Designing a minibinder against a CheY-like receiver domain

The starting design is an 80-residue minibinder that rests its second helix and the following loop against the target, a CheY-like receiver domain from Paracoccus chinensis. All structures and outcomes here are predictions from a structural model, and none has been measured.

Target: MTANPPLAALKGCRVLVVEDEFFQAKDLARALSEAGAVPVGPVPSFRDAVEALDRNDVIDAAVLDINLRGQMAYEVADVLASRGIPFLFATGYDPELLPEAHRDRPIYEKPFRMDYLLAGVASLCAQSAAKA

Starting binder: DILQRFLRFDKKFKRQVDEIMWEAQDIFRRRQEDDDDFYYYRGGISEEDEEEELALLLELAKEQNFSDEQTEYLLSRFLQ

The predicted pose of the binder on its target:
């Protein structure tokens, strides 16, 4: 039994990407798409993230930067948690800054290897599929 | 490589590029308002859609009075 779910769990998995730096967001969405996932967004702000969640019937997982345009994105994390959507952080910020409610979420500190992040997202996708 | 040449652009310019790219994406996305995939990433953009987005980027760069060098950077990042 491997320590990670196979990347096959990414296939068809709808992944919201919340990241305010455009090219980082584009690279992540492209990597997810090339791995067979269905990236949603990417979006750069809380308002756009909530709109994406509201306009899409199904979001299976999310990747979230903590710092969105100089503001902490804990409100996005709270919305994701309230909707039962598994998510991880991909961020350049110190994980010790995370509130207690989100301290157990997976964290990928920038710069991260894309294949490690994709494996983390695959795990979220597998969690979401098990609940379906 | 061209990205190495542009490492000297200041933080303000890099932020302006970022804002232009997000604005262009929003404008282009909203032009396709009949699409149920409004927020889905469109990997493998058709050649026709790419030309429209490039034209928009050039228009936005012109509005910001980007130099030729700054415009080259913007386009190089888009085509990656």
């Amino acid at each position: 039994m491997t320590a990670n779910p196979p990347l096959a769990a990414l296939k068809g998995c709808r992944v919201l990407v919340v990241e305010d730096e455009f090219f980082q967001a584009k690279d992540l969405a492209r990597a997810l798409s090339e791995a067979g996932a269905v990236p949603v967004g990417p979006v750069p702000s809380f308002r756009d993230a909530v709109e994406a969640l509201d306009r899409n019937d199904v979001i299976d997982a999310a990747v979230l930067d903590i710092n969105l345009r100089g503001q902490m994105a804990y409100e996005v994390a709270d919305v994701l948690a309230s909707r039962g959507i598994p998510f991880l952080f991909a961020t350049g910020y110190d994980p010790e800054l995370l509130p207690e409610a989100h301290r157990d979420r997976p964290i990928y500190e920038k710069p991260f290897r894309m294949d490690y992040l994709l494996a983390g997202v695959a795990s979220l996708c597998a969690q979401s599929a098990a609940k379906a | 490589d061209i990205l190495q040449r542009f490492l000297r652009f200041d933080k303000k310019f890099k932020r302006q590029v970022d804002e232009i790219m997000w604005e262009a994406q929003d404008i282009f996305r909203r032009r396709q308002e009949d699409d149920d995939d409004f927020y889905y990433y469109r990997g493998g953009i058709s050649e026709e859609d790419e030309e429209e987005e490039l034209a928009l980027l050039l228009e936005l760069a012109k509005e910001q009075n980007f130099s030729d060098e700054q415009t080259e950077y913007l386009l190089s990042r888009f085509l990656q």

The binder's second helix lies around target F22, with W22 reaching across to target P42, V43 and P44. In the binder's loop, Y39 and Y41 make backbone hydrogen bonds to target G41 and P39. Each variant is compared with the baseline, the best design so far.

The first variant has V to Y at position 17 and Y to Q at position 39. Binder V17 grazes target F23, while Y39 packs on target V43, E51 and A52 and hydrogen bonds to E51. Computed binding goes down sharply, and no reliable pose emerges. Losing the ring at 39 or crowding position 17 could be responsible.

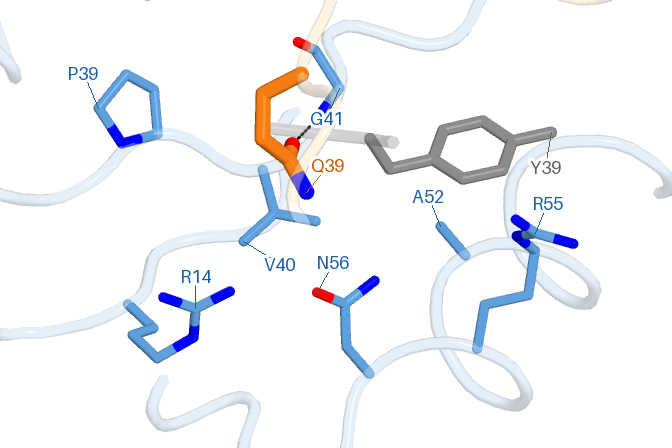
Y to Q at position 39 near target G41, A52 and R55, with the old side chain gray, the new one orange and target residues blue. These views use one predicted model apiece and draw its polar contacts as dashes; the discussion ignores those that don't recur across predictions.

The next combines V to G at position 17, Y to E at position 39 and R to L at position 77, where the arginine rests on target F23. It comes out far behind in the prediction, again without a dependable pose. Glutamate at 39 would put negative charge near target E51, though both variants at this position remove the ring and change other residues too.

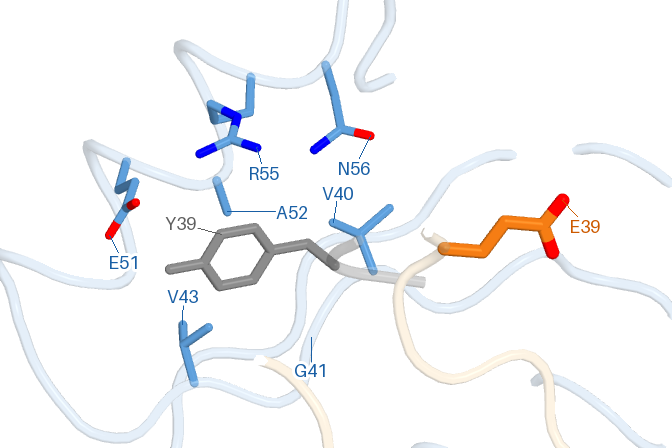
Y to E at position 39, laid onto the earlier pose, near target V43, E51 and A52.

Now take Q to N at position 25, R to L at position 30 and Y to F at position 41. Binder Q25 touches target F22 and hydrogen bonds to the P42 backbone, R30 brushes target E51, and Y41 lies on target A29, R30, S33 and P39. Computed binding holds about level. The pose shifts, however: binder N25 and F41 both touch target F22, L30 has no lasting contact, and Y39 loses its hydrogen bonds. The new arrangement apparently offsets these losses.

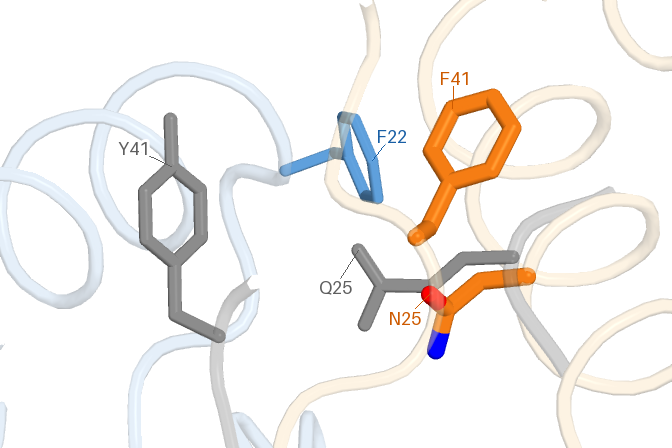
Y to F at position 41 and Q to N at position 25 with target F22, the old binder laid onto the new pose.

Binder D18 packs on target E21 and F22 and hydrogen bonds to the F22 backbone. One variant puts D to H at position 18 together with R to K at position 30, near target E51, and Q to F at position 80, which has no regular contact. It is predicted to bind much worse. With no credible pose, the cause cannot be traced.

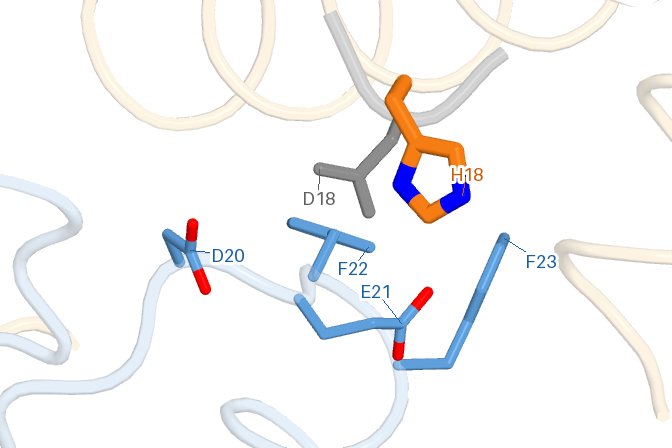
D to H at position 18 beside target D20, E21, F22 and F23.

D to H at position 18 returns, this time with only Q to N at position 80. Computed binding goes down. Binder H18 keeps the backbone bond, adds one to target E21 and reaches F23, while N80 makes no stable contact. These contacts do not explain the drop, although the bulkier ring may fit awkwardly.

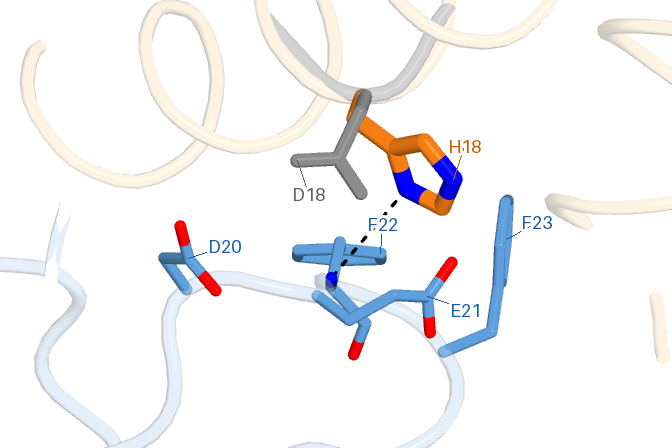
D to H at position 18, shown with target residues D20 through F23.

Another variant carries D to R at position 18, M to V at position 21 and Y to L at position 41. Binder M21 lies on target F22 and F23, so the replacements touch both that patch and the loop's contact around target P39. The design falls far behind in the prediction and finds no convincing pose. Arginine may be too large at 18, but any of the three could contribute.

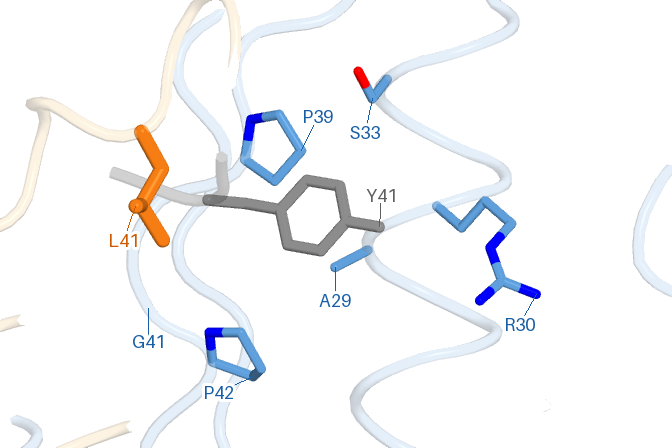
Y to L at position 41, laid onto the earlier pose, near target A29, R30, S33 and P39.

Next come D to N at position 18, Y to H at position 40 and Y to I at position 41. Binder Y40 packs on the target strand at V38 and V40, between its two tyrosine neighbors. Predicted binding is essentially unchanged. Binder N18 hydrogen bonds to the backbones of target D20 and F22, H40 makes only glancing contact, and I41 touches target A29, P39 and P42. Binder R29 gains a bond to the target G41 backbone as Q25 loses its bond to P42. Gains and losses may cancel.

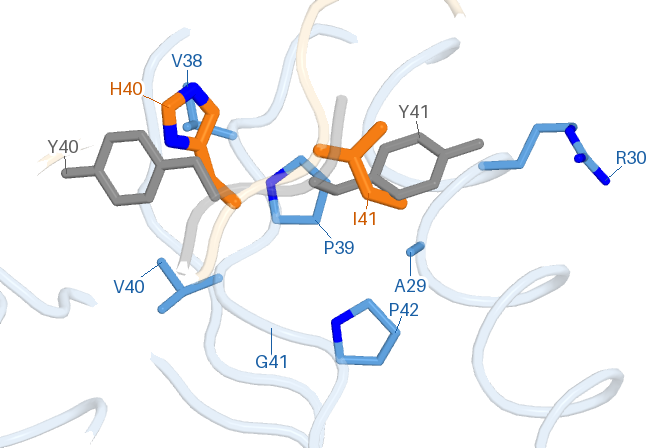
Y to I at position 41 and Y to H at position 40 near target A29, V38, P39 and V40.

Consider M to A at position 21 with Y to E at position 40, where the old side chains cover target F22 and F23, and V38 and V40, respectively. This variant comes out ahead in the prediction and becomes the baseline with both replacements. Binder A21 keeps target F22, and E40 keeps target V38. Binder Q25 loses its backbone partner, but R29 now hydrogen bonds to the backbones of target G41 and P42. Alanine may let the helix settle, and glutamate may suit nearby target R14; the two effects cannot be separated.

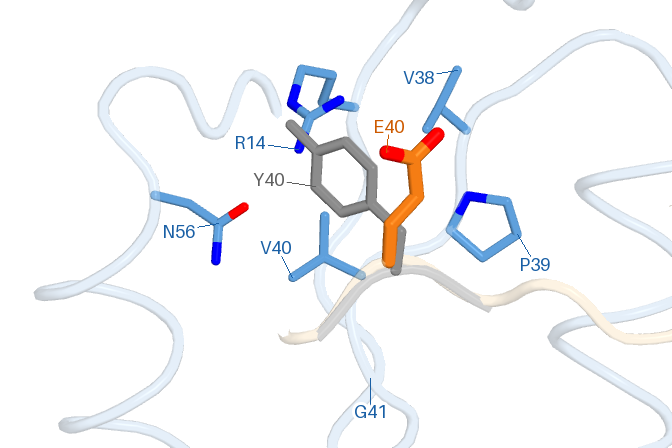
Y to E at position 40 near target R14, V38 and V40.

On this baseline, A to M at position 21, against target F22, is joined by Y to D at position 41 and I to V at position 45. Binder Y41 covers the surface around target A29 and P39, and I45 skims target S33. Computed binding goes down steeply. The pose moves, binder M21 regains target F23, D41 and V45 lose touch with the target, and R29 loses its backbone bonds. A short, charged aspartate is probably a poor cover for this partly nonpolar surface.

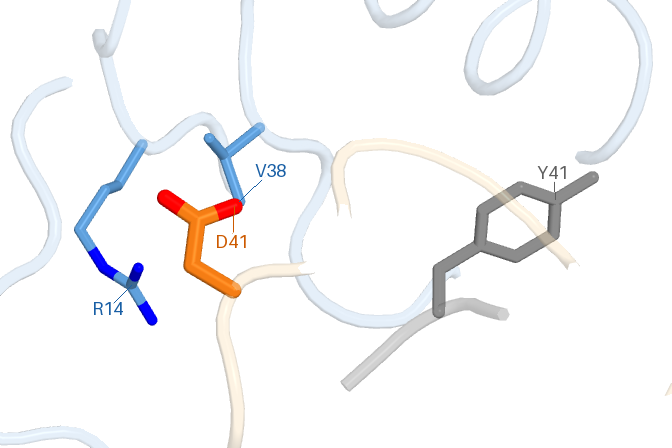
Y to D at position 41 with target R14 and V38, the old binder laid onto the new pose.

A further variant pairs A to L at position 21 with W to M at position 22. Binder A21 touches target F22, while W22 hydrogen bonds to the target D20 backbone and packs on F22, A25 and P42 through P44. Much worse binding is predicted, with no trustworthy pose. Methionine has neither the broad ring nor the NH donor of tryptophan, a plausible cause, although leucine may also crowd the helix.

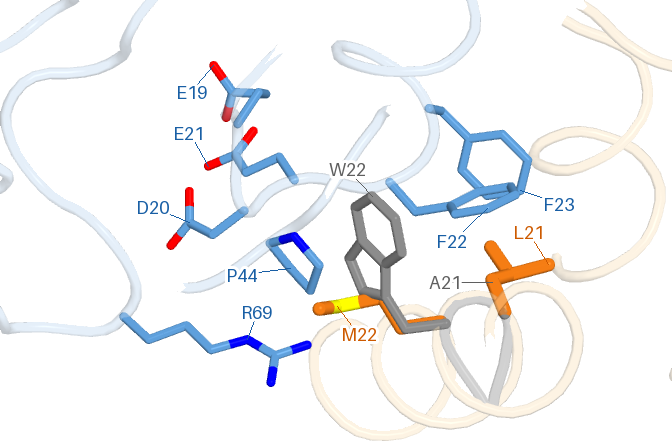
W to M at position 22 and A to L at position 21, laid onto the earlier pose, near target D20, F22 and P44.

With A to I at position 21 and E to L at position 40, the contacts at stake are target F22 and V38. The variant is predicted to bind worse. Binder I21 still packs on F22, but L40 only grazes the strand and target R14. Binder R30 gains a salt bridge to target E51, while E50 loses one to target K26 and V17 leaves target F23. Either added bulk at 21 or lost charge at 40 could account for the result.

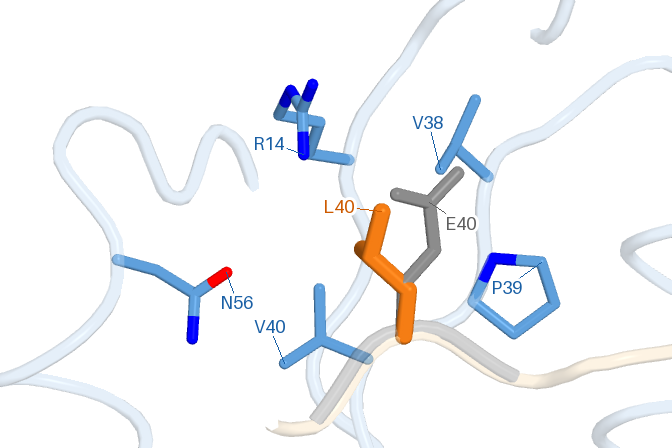
E to L at position 40 near target R14, V38 and V40.

D to N at position 18 is now tried with D to E at position 36. In this baseline, binder D18 packs on target E21 and D36 just reaches target R55. Computed binding goes up, and both replacements are carried forward. Binder N18 again bonds to the backbones of target D20 and F22, whereas E36 has no persistent contact. Asparagine is the likelier contributor, since it keeps the size of aspartate, adds a donor and removes negative charge beside two acidic target residues.

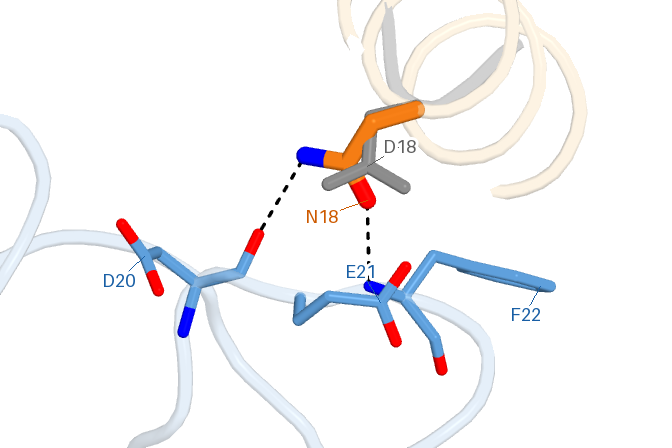
D to N at position 18 beside target D20, E21 and F22.

In the loop, F to Y at position 38 accompanies G to P at position 43. Binder F38 packs on target R55, and G43 lightly touches target S33. The pair comes out behind in the prediction. Both contacts persist, while the salt bridge from binder E50 to target K26 is absent. The local contacts offer no clear explanation.

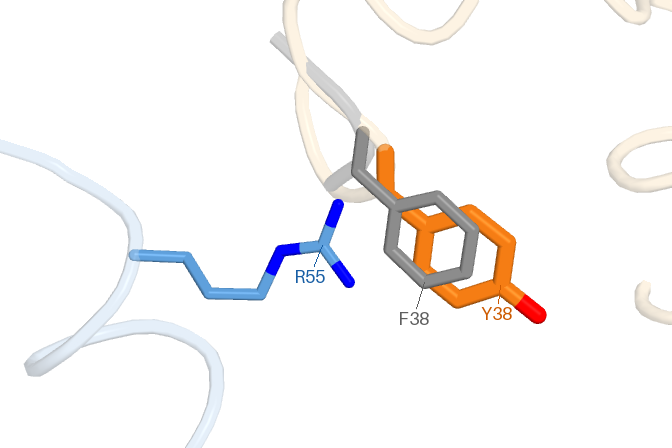
F to Y at position 38 beside target R55.

Three replacements lie mostly away from the interface: I to E at position 2, K to Q at position 14 and E to M at position 53. Only binder E53 touches the target, faintly, at F22. This variant is predicted to bind better, and all three enter the baseline. None of the new residues holds a contact. Binder E40 gains a salt bridge to target R14, while E50 loses target K26 and F78 loses target F23, so the benefit is probably indirect.

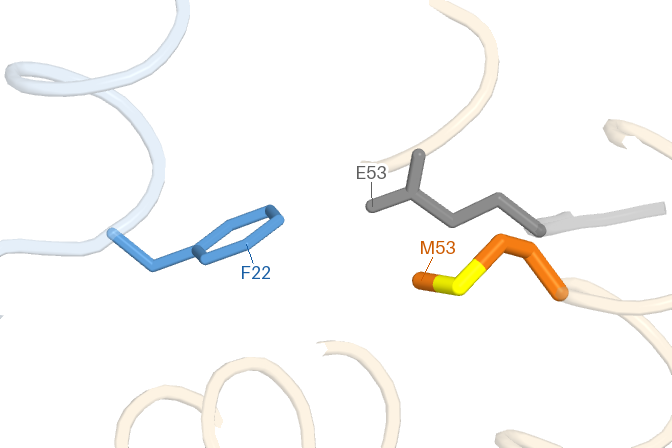
E to M at position 53, shown with target F22.

G to P at position 43, beside target S33, is then combined with D to G at position 35, which has no regular partner. The prediction stays about even, so the baseline stands. Binder G35 brushes target R55 and P43 still skims S33. Proline seems tolerable here, which casts some suspicion on tyrosine at 38 in the earlier pairing.

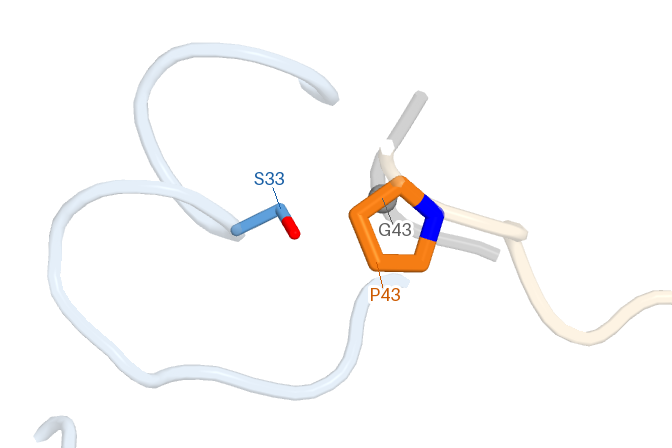
G to P at position 43 beside target S33.

Another set is D to S at position 1, F to K at position 9 and T to I at position 71, none in sustained contact with the target. Computed binding scarcely moves, and none is kept. The new residues also stay clear of the target. Binder F78 regains target F23 and E40 loses its bridge to target R14, suggesting that neither contact is decisive.

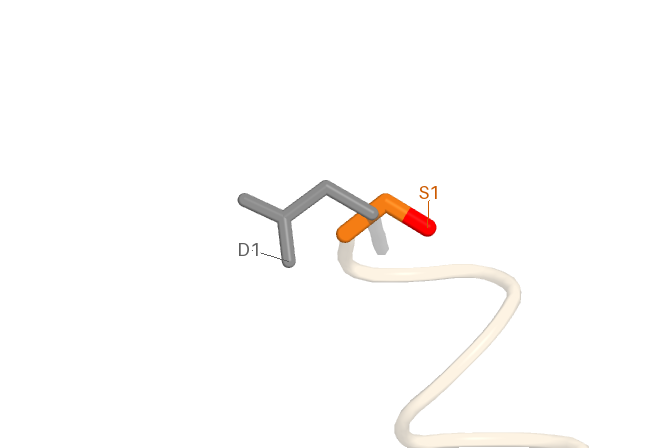
D to S at position 1, the old binder laid onto the new pose, with no target residue close enough to draw.

The best design overall carries E2, Q14, N18, A21, E36, E40 and M53. It is predicted to bind far better than the start, and its modelled interface is confident.

Final binder: DELQRFLRFDKKFQRQVNEIAWEAQDIFRRRQEDDEDFYEYRGGISEEDEEEMLALLLELAKEQNFSDEQTEYLLSRFLQ

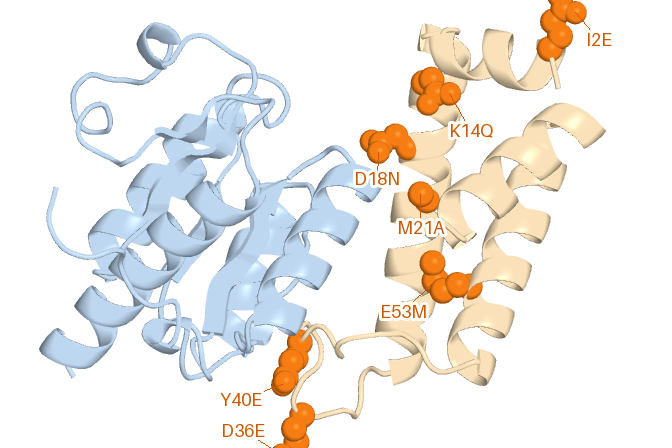
The final complex, target pale blue and binder pale orange, with side chains that differ from the start as orange spheres.

The predictions favor a binder that grips the target around F22 and along its P39 to P44 stretch, though grouped replacements leave individual preferences tentative. On the binder's helix, they favor a compact amide at 18 for the target D20 and F22 backbones, a small residue at 21, tryptophan at 22, and arginine at 29 for the target G41 and P42 backbones. In the loop, they favor phenylalanine at 38 against target R55, tyrosine at 39 over target V43 and E51, glutamate at 40 near target R14, and tyrosine at 41, where phenylalanine and isoleucine also appear in level variants. They argue against histidine or arginine at 18, enlarging alanine 21, removing the rings at 22 or 39, and aspartate or leucine at 41.